# An antibody Fv against a bacterial acyl-CoA hydrolase

The Fv covers a stretch of strand on this bacterial acyl-CoA hydrolase, together with neighboring helical and loop residues. Much of the surface is hydrophobic, with accessible backbone groups and some basic side chains.

Target sequence: MQQELDSKTMQHHKLVLPEHMNHQGSLFGGYLLMWIDEVAYMTANLHFPGHRFVTIALDNVEFKHRIECGEIICFLALLEKQGNTSLTYRISVTGTREQSDKLLFETRVSFVSVDDKGKKVLLKI

Starting Fv: VH: QVQLQQSGAEVKKPGESLKISCKGSGYSFTSYFIGWVRQMPGKGLEWMGIINPDSSDTRYSPSFQGQVTISADKSISTAYMQWSSLKASDTAMYYCARPGIIIYHEEGVVRAGAFDIWGQGTMVTVSS VL: DIQMTQSPSTLSASVGDRVTITCRASQSVDDNLAWYQQKPGKAPKLLIYQADFLASGVPSRFSGSESGTEFTLTISSLQPDDFATYYCQQSDDNTFTFGQGTKLEIK

Backbone model:
């Protein structure tokens, strides 16, 4: 199972634009949380198709390195924990070009599989 | 370091106004709700209300509707609670807290979850 | 308005005991239930969220479970640090209600 999931895991790249930066030159946390959740959600759906996922936890982000406007950053979501109805992904973000292969930050996102009424549903496979 | 820093203790008389503050730091303040919780001396926790600091949308517990005003100034990452006229029964510890985020992707809905970050509390004493 | 009824109000126990605390919701709150620990003079600390998820840094001796509208916090082997007051909280539909609390005292 883990090897099959790894083969369906894809890298996601984002270009950091001026609109993503606050007036102090820092990346707006709202965009970062949106990207983290988006990447993790897409990865969960590719790994476990046919499920309805709800995000129930987003860890805070602690930057190891500064992210500048114009950088291309790479997101990778790896399955860290699988429960009966839940998934936890570790999201690592690395630099490209100027900060090639440096780990910029790492965080976690957790999902619950639910039915159309919001009730927990067992994960299949 | 993610934290909520509350304003200091207050000693007031009945009928006076008061505004206390809760400043968030170390995270994206406008991406999370802020909730307020009262604890009267020797008593349990009571939810008072919640605010989305980005939109200023506010919801109050029925017990506190019309009793207090919750607001936020997102430009300084600060939420507020204020009373127009304090009563002795307002003597309590007041906490602000940040709920986690729950995202219902297919509905496009973001809801508040459990309170994972708490301020240190502001003790308010109202006596003649 | 959703009511949360917590029992018992006070619980006496010894180090090493297994203890359970129950919280009942007046209507369905799905899995939107949390458990908190509070020590005197301190802010509450999140233990369990979404009924049975352990918060970061919380020891594995703490666990949560649910059956219908009844929720249970369990401490499998009580430690000296666990003597505190415990609260449940529902968070369904951006409304929040705490239980009245359970004081866990040393026997």
């Amino acid at each position: 199972m883990q090897q099959e999931l790894d083969s369906k895991t894809m890298q996601h790249h984002k270009l950091v634009l001026p609109e993503h930066m606050n007036h102090q030159g820092s990346l707006f946390g709202g965009y970062l949380l949106m990207w983290i959740d988006e990447v993790a959600y897409m990865t969960a759906n590719l790994h476990f198709p046919g499920h309805r996922f709800v995000t129930i936890a987003l860890d805070n982000v602690e930057f190891k390195h500064r992210i500048e406007c114009g950088e291309i950053i790479c997101f990778l979501a790896l399955l860290e924990k699988q429960g009966n109805t839940s998934l936890t992904y570790r999201i690592s973000v690395t630099g490209t070009r100027e900060q090639s292969d440096k780990l910029l930050f790492e965080t976690r996102v957790s999902f619950v599989s639910v039915d159309d009424k919001g009730k927990k549903v067992l994960l299949k496979i | 370091q993610v934290q909520l820093q509350q304003s200091g203790a207050e000693v007031k008389k009945p009928g006076e106004s008061l505004k206390i503050s809760c400043k968030g730091s170390g995270y994206s303040f406008t991406s999370y709700f802020i909730g307020w919780v009262r604890q009267m001396p020797g008593k349990g926790l009571e939810w008072m209300g919640i605010i989305n600091p980005d939109s200023s949308d506010t919801r109050y517990s029925p017990s506190f509707q019309g009793q207090v005003t919750i607001s936020a100034d997102k430009s300084i990452s600060t939420a507020y609670m204020q009373w127009s006229s304090l009563k002795a029964s307002d003597t309590a510890m007041y906490y602000c807290a940040r709920p986690g985020i729950i995202i219902y992707h297919e509905e496009g809905v973001v809801r508040a979850g459990a309170f994972d970050i708490w301020g240190q509390g502001t003790m308010v004493t109202v006596s003649s | 308005d959703i009511q949360m009824t917590q029992s018992p109000s006070t619980l006496s126990a010894s180090v090493g005991d297994r203890v359970t605390i129950t919280c009942r919701a007046s209507q369905s709150v799905d899995d939107n239930l949390a458990w908190y620990q509070q020590k005197p003079g301190k802010a509450p600390k999140l233990l369990i969220y979404q009924a049975d998820f352990l918060a970061s840094g919380v020891p594995s001796r703490f666990s949560g479970s649910e059956s219908g509208t009844e929720f249970t916090l369990t401490i499998s082997s009580l430690q000296p640090d666990d003597f505190a007051t415990y609260y449940c909280q529902q968070s369904d539909d951006n409304t929040f209600t705490f239980g009245q609390g359970t004081k866990l005292e040393i026997k």

Numbering is sequential along each chain, and binder residues are labelled heavy or light. Initially, heavy CDR3 follows target Arg52 through Leu58, heavy CDR1 meets target Gly29, Gly30 and Leu33, and the light chain covers target Ile56 and Lys120. All structures and effects on binding come from a model's assessment of the interface, with nothing measured. Each mutant is built on and compared with the reference, the best design so far.

## The central strand and its flanks

With heavy S28T and S31N plus light D31S and D52Y, predicted binding is weaker. Heavy Thr28 loses serine's hydrogen bond to the target Gly30 backbone, while heavy Asn31 settles against target Leu33. Both light-chain salt bridges to target Lys120 disappear, and a hydrogen bond from light Tyr52 may be insufficient compensation.

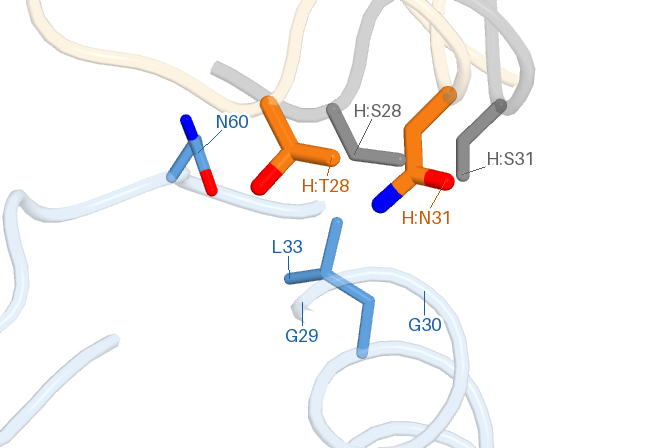
Heavy S28T and S31N near target Gly29, Gly30 and Leu33, with old side chains gray, new ones orange and target residues blue. Only one of the repeated predictions is pictured each time, with dashes for its possible hydrogen bonds; the text counts only contacts that most of the models share.

The mutant combining heavy I101M, I103F, Y104F and E106D is a far poorer predicted binder. Heavy Met101 gives up target Leu58, and the shorter heavy Asp106 keeps the salt bridge to target Arg52 but no longer lies against it. Both phenylalanines preserve the earlier contacts, so the size of the drop is not well explained.

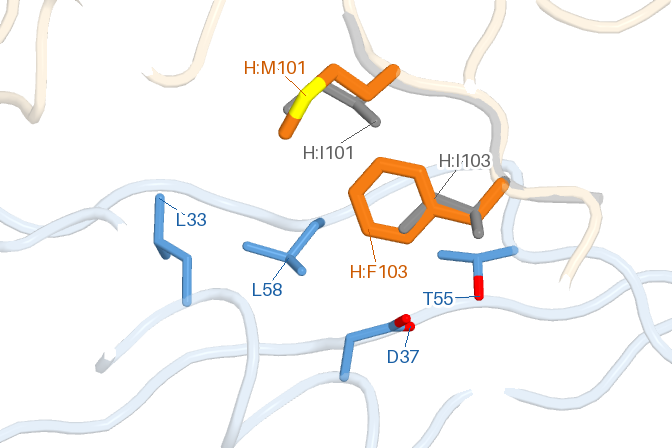
Heavy I103F and I101M beside target Leu33, Asp37, Thr55 and Leu58.

Heavy Y32N, I102D and E107T with light F53L make the modelled interface deteriorate sharply. Heavy Asn32 loses target Leu33, and light Leu53 retains target Ser86 but releases Ile56 and Val112. Heavy Asp102 reaches target Ile56, while heavy Thr107 forfeits a salt bridge to target Arg52. Removing two aromatic rings from hydrophobic surface is a plausible cause.

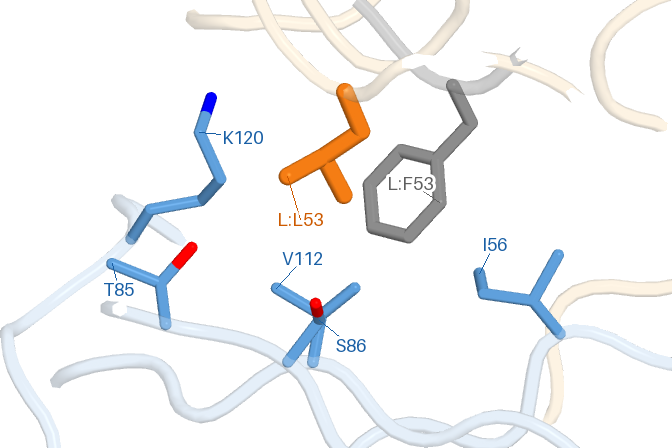
Light F53L among target Ile56, Ser86 and Val112.

When heavy R98A and I103S accompany light D52Y and F53R, predicted binding is much weaker. The model cannot place this mutant reliably, so its contacts are unknown. The replaced side chains supply a hydrogen bond to target Asn60, a salt bridge to Lys120 and packing around Thr55 and Ile56, any of which could matter.

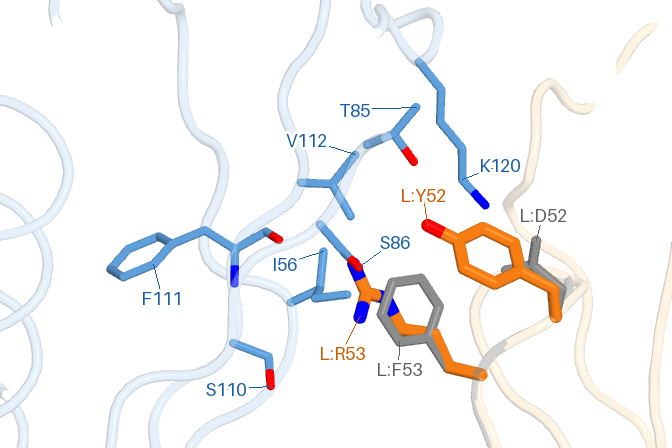
Light F53R and D52Y, overlaid on the reference pose, near target Ile56, Val112 and Lys120.

Heavy Y27L, H105N and E106R give a much poorer predicted binder, again with no dependable placement. In the reference, heavy Tyr27 only grazes target Asn60, whereas heavy His105 rests on target Tyr41 and hydrogen-bonds to Thr55. Reversing the charge at heavy 106 may turn attraction to target Arg52 into repulsion.

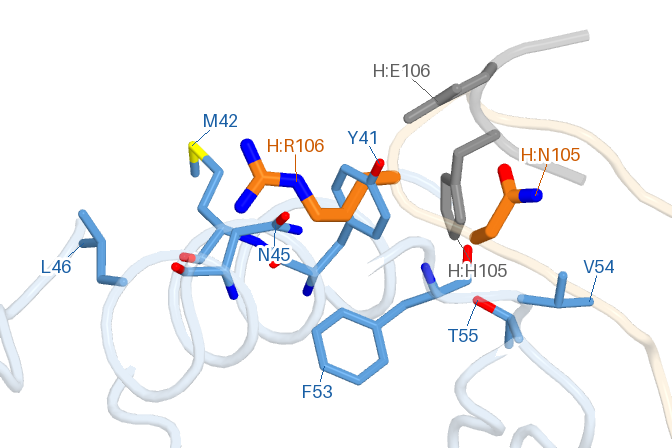
Heavy H105N and E106R, overlaid on the reference pose, near target Tyr41, Phe53 and Thr55.

## The helical patch and the basic residues

Predicted binding is essentially unchanged by heavy S31I and I101V. Where serine has little contact, heavy Ile31 covers target Gly29, Leu32, Leu33 and Val61. Heavy Val101 keeps target Leu58 and adds Leu33. The contacts do not explain why this extra packing brings no gain, and the starting design remains the reference.

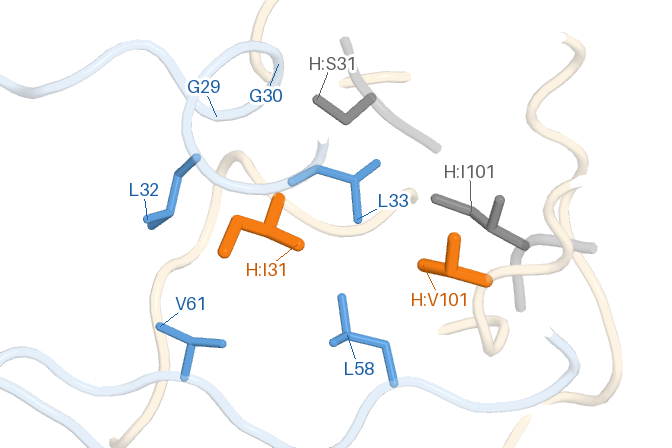
Heavy I101V and S31I with target Leu32, Leu33, Leu58 and Val61.

With heavy S28R, Y32E and Y104F, the modelled interface deteriorates greatly. No trustworthy pose emerges. The first two substitutions put charges where the reference meets target Gly29 and Leu33, which probably disrupts more than removing a hydroxyl from the ring on target Val54.

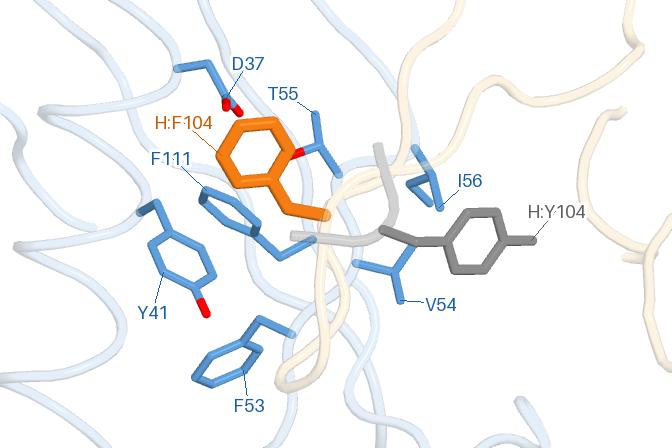
Heavy Y104F, superimposed on the reference pose, near target Val54, Thr55 and Ile56.

Heavy Y104E and E106L with light D30R and Y49E leave predicted binding about level, and are not kept. Heavy Glu104 still lies on target Val54, and heavy Leu106 on target Arg52, though without its salt bridge. Light Arg30 gains target Gly118 as light Glu49 loses target Ala57. Heavy Glu107 may cushion the change by still pairing with target Arg52.

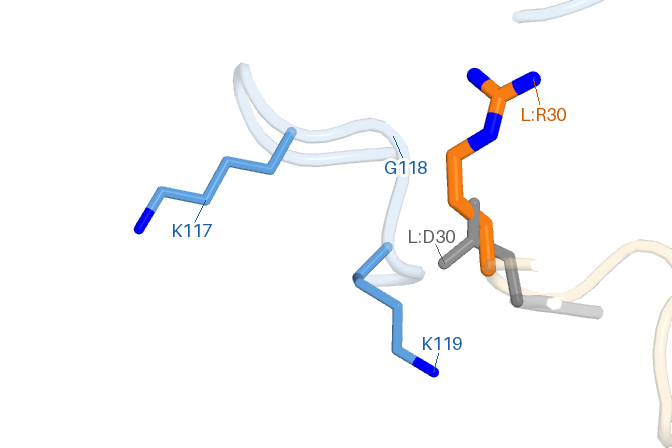
Light D30R beside target Lys117, Gly118 and Lys119.

## The hydrophobic patch between helix and loop

Heavy S28F and S31V with light D31S produce a better predicted binder, which becomes the reference. Heavy Phe28 trades serine's hydrogen bond to target Gly30 for a backbone bond to Asn60 and packing across target Leu32, Leu33, Phe63 and Phe105. Heavy Val31 also meets target Leu33, so hydrophobic burial likely contributes. Light Ser31 loses its salt bridge to target Lys120, but light Glu66 forms one.

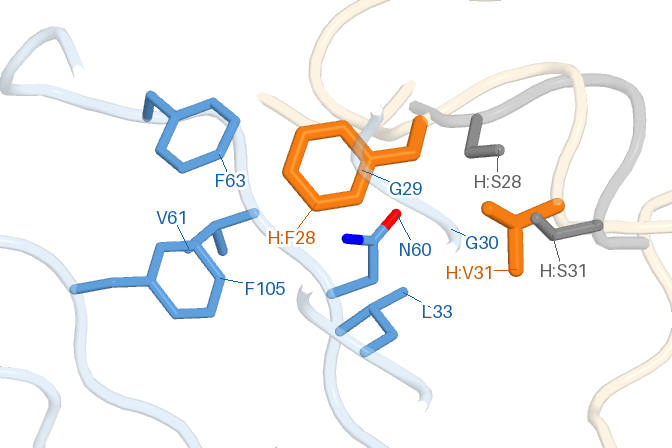
Heavy S28F and S31V with target Leu33, Asn60, Phe63 and Phe105.

The modelled interface improves with heavy F28M, I101F, E107P and G108S, and all four carry forward. Heavy Met28 keeps target Leu32 and Phe63, reaches Leu27 and pairs backbone to backbone with Val61. Heavy Phe101 rests on target Leu33, whereas isoleucine in the preceding reference only brushes the strand. Heavy Pro107 drops a salt bridge to target Arg52, and heavy 108 still has no steady contact. The new backbone pairing and packing may outweigh that loss.

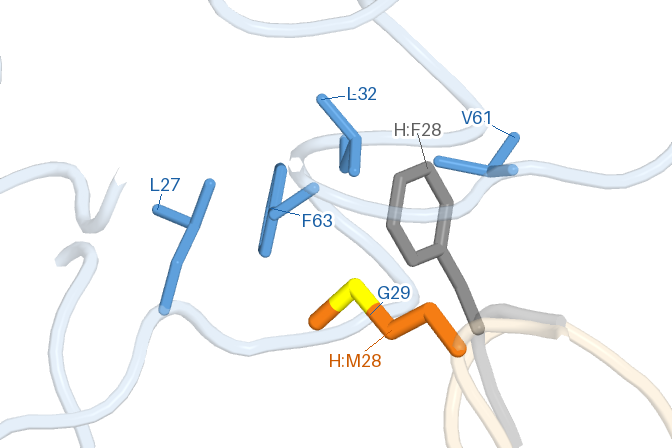
Heavy F28M, with the earlier binder overlaid on the new pose, near target Leu27, Leu32, Val61 and Phe63.

## The surface under the heavy-chain loops

The mutant with heavy Y32F, D54G and F101L plus light D92L is a comparable predicted binder, so the reference stands. Heavy Phe32 loses the hydrogen bond to the target Asp59 backbone, and heavy Gly54 loses those to target Gly29 and Gly30. Heavy Leu101 keeps target Leu33, while light 92 stays out of contact. Those hydrogen bonds appear dispensable in this combination.

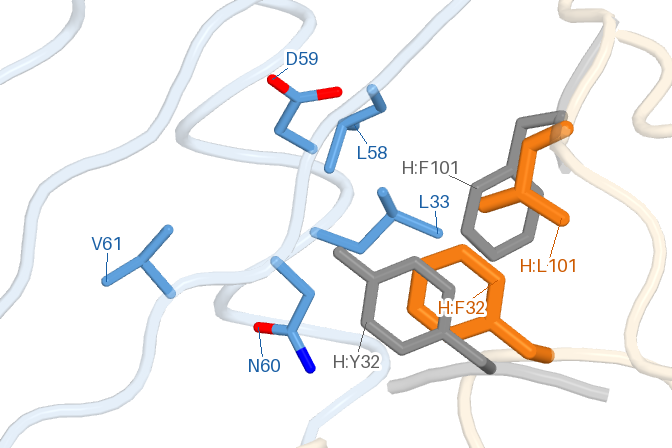
Heavy F101L and Y32F near target Leu33, Leu58 and Asp59.

After heavy Y27M and I103V with light Y49S, predicted binding is weaker. Heavy Val103 preserves the backbone bond to target Thr55 but no longer reaches Asp37. Heavy Met27 largely withdraws from target Asn60, and light Ser49 leaves target Ile56. Reduced packing from three smaller side chains is a likely explanation.

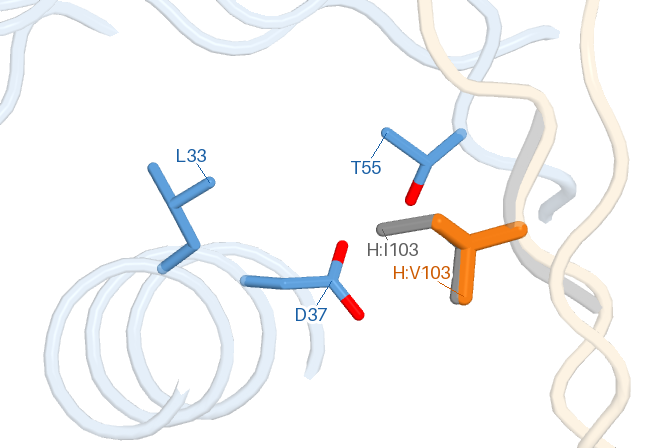
Heavy I103V beside target Leu33, Asp37 and Thr55.

Combining heavy G26H, Y27W, I103T and E106S makes predicted binding far weaker. Heavy His26 adds little, heavy Trp27 loses target Asn60, and heavy Thr103 keeps isoleucine's contacts with a more polar side chain. Heavy Ser106 removes the salt bridge to target Arg52, which may cost more now that heavy 107 is proline.

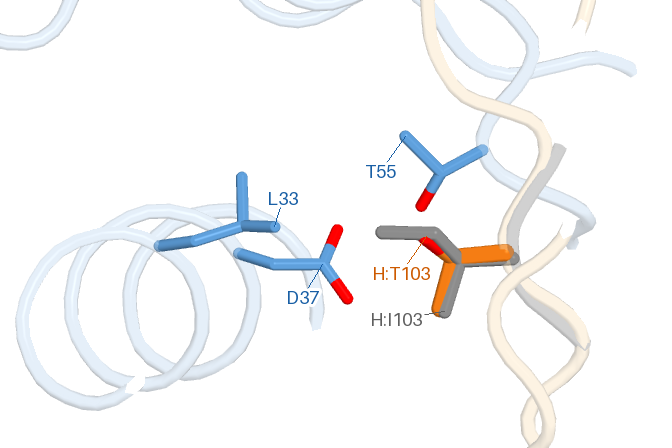
Heavy I103T with target Leu33, Asp37 and Thr55.

Heavy M28F and F101W with light A51S yield a poorer predicted binder. Heavy Trp101 adds a backbone bond to target Ala57, and light Ser51 a hydrogen bond to target Lys120. Heavy Phe28, however, loses target Leu27 and the backbone pairing with Val61 while gaining Phe105. The larger rings may shift how the loops sit.

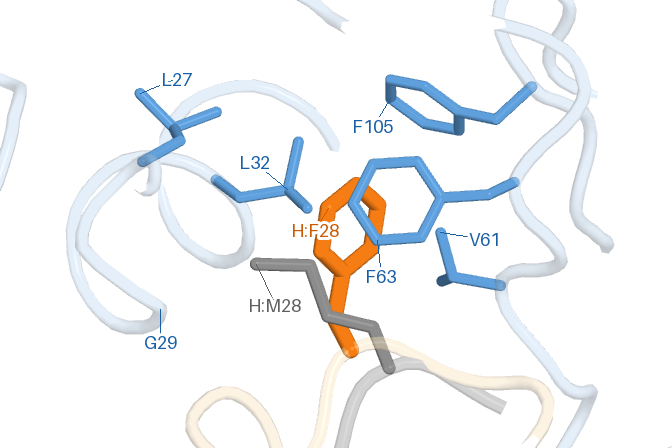
Heavy M28F among target Leu27, Val61, Phe63 and Phe105.

With heavy M28A and Y32F, the modelled interface improves, and both are kept. Heavy Ala28 releases target Leu27 and Leu32 but retains Phe63 and the backbone pairing with Val61, while heavy Val31 picks up target Leu32. Heavy Phe32 exchanges the bond to target Asp59 for added packing against Asn60 and Val61. A small residue at heavy 28 may let this ring settle in, though neither substitution is tested alone.

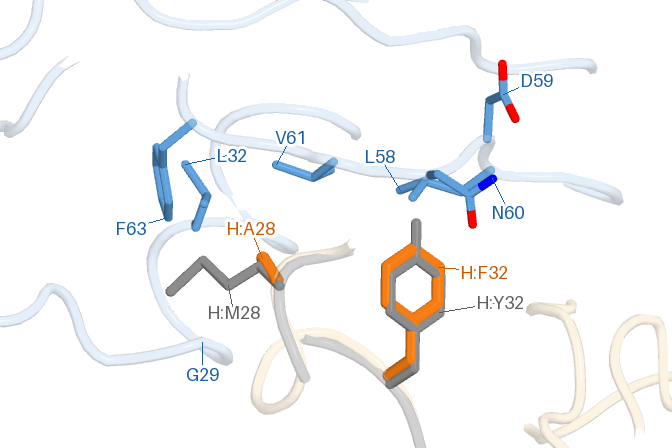
Heavy M28A and Y32F near target Leu58, Asn60, Val61 and Phe63.

## The interface as a whole

This last mutant is the best overall, and a far better predicted binder than the start. It carries heavy S28A, S31V, Y32F, I101F, E107P and G108S with light D31S.

Final Fv: VH: QVQLQQSGAEVKKPGESLKISCKGSGYAFTVFFIGWVRQMPGKGLEWMGIINPDSSDTRYSPSFQGQVTISADKSISTAYMQWSSLKASDTAMYYCARPGFIIYHEPSVVRAGAFDIWGQGTMVTVSS VL: DIQMTQSPSTLSASVGDRVTITCRASQSVDSNLAWYQQKPGKAPKLLIYQADFLASGVPSRFSGSESGTEFTLTISSLQPDDFATYYCQQSDDNTFTFGQGTKLEIK

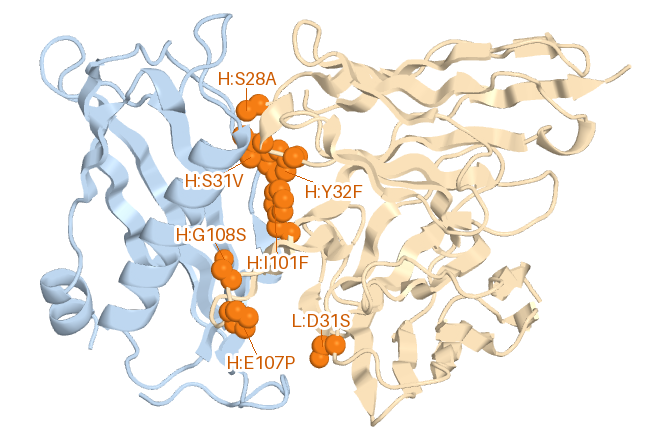
The final complex, with the target pale blue, the binder pale orange and side chains that differ from the start as orange spheres.

Because substitutions always come in groups, preferences at single positions are inferences. Over target Leu32, Leu33, Leu58, Val61 and Phe63, the predictions favor nonpolar side chains: alanine at heavy 28, valine at heavy 31, and phenylalanine at heavy 32 and 101. At heavy 28, backbone pairing with target Val61 seems to count for more than bulk.

Along the strand, they favor keeping heavy Ile103 on target Thr55 and Asp37, heavy His105 on target Tyr41, and aromatic light Phe53 on target Ile56. The basic residues appear to want acidic partners, heavy Glu106 for target Arg52 and light Asp52 for target Lys120, while the acids at heavy 107 and light 31 can be spared.

The predictions argue against replacing heavy Ile103, exchanging the rings at heavy 32 or light 53 for nonaromatic side chains, and leaving target Arg52 or Lys120 without a countercharge.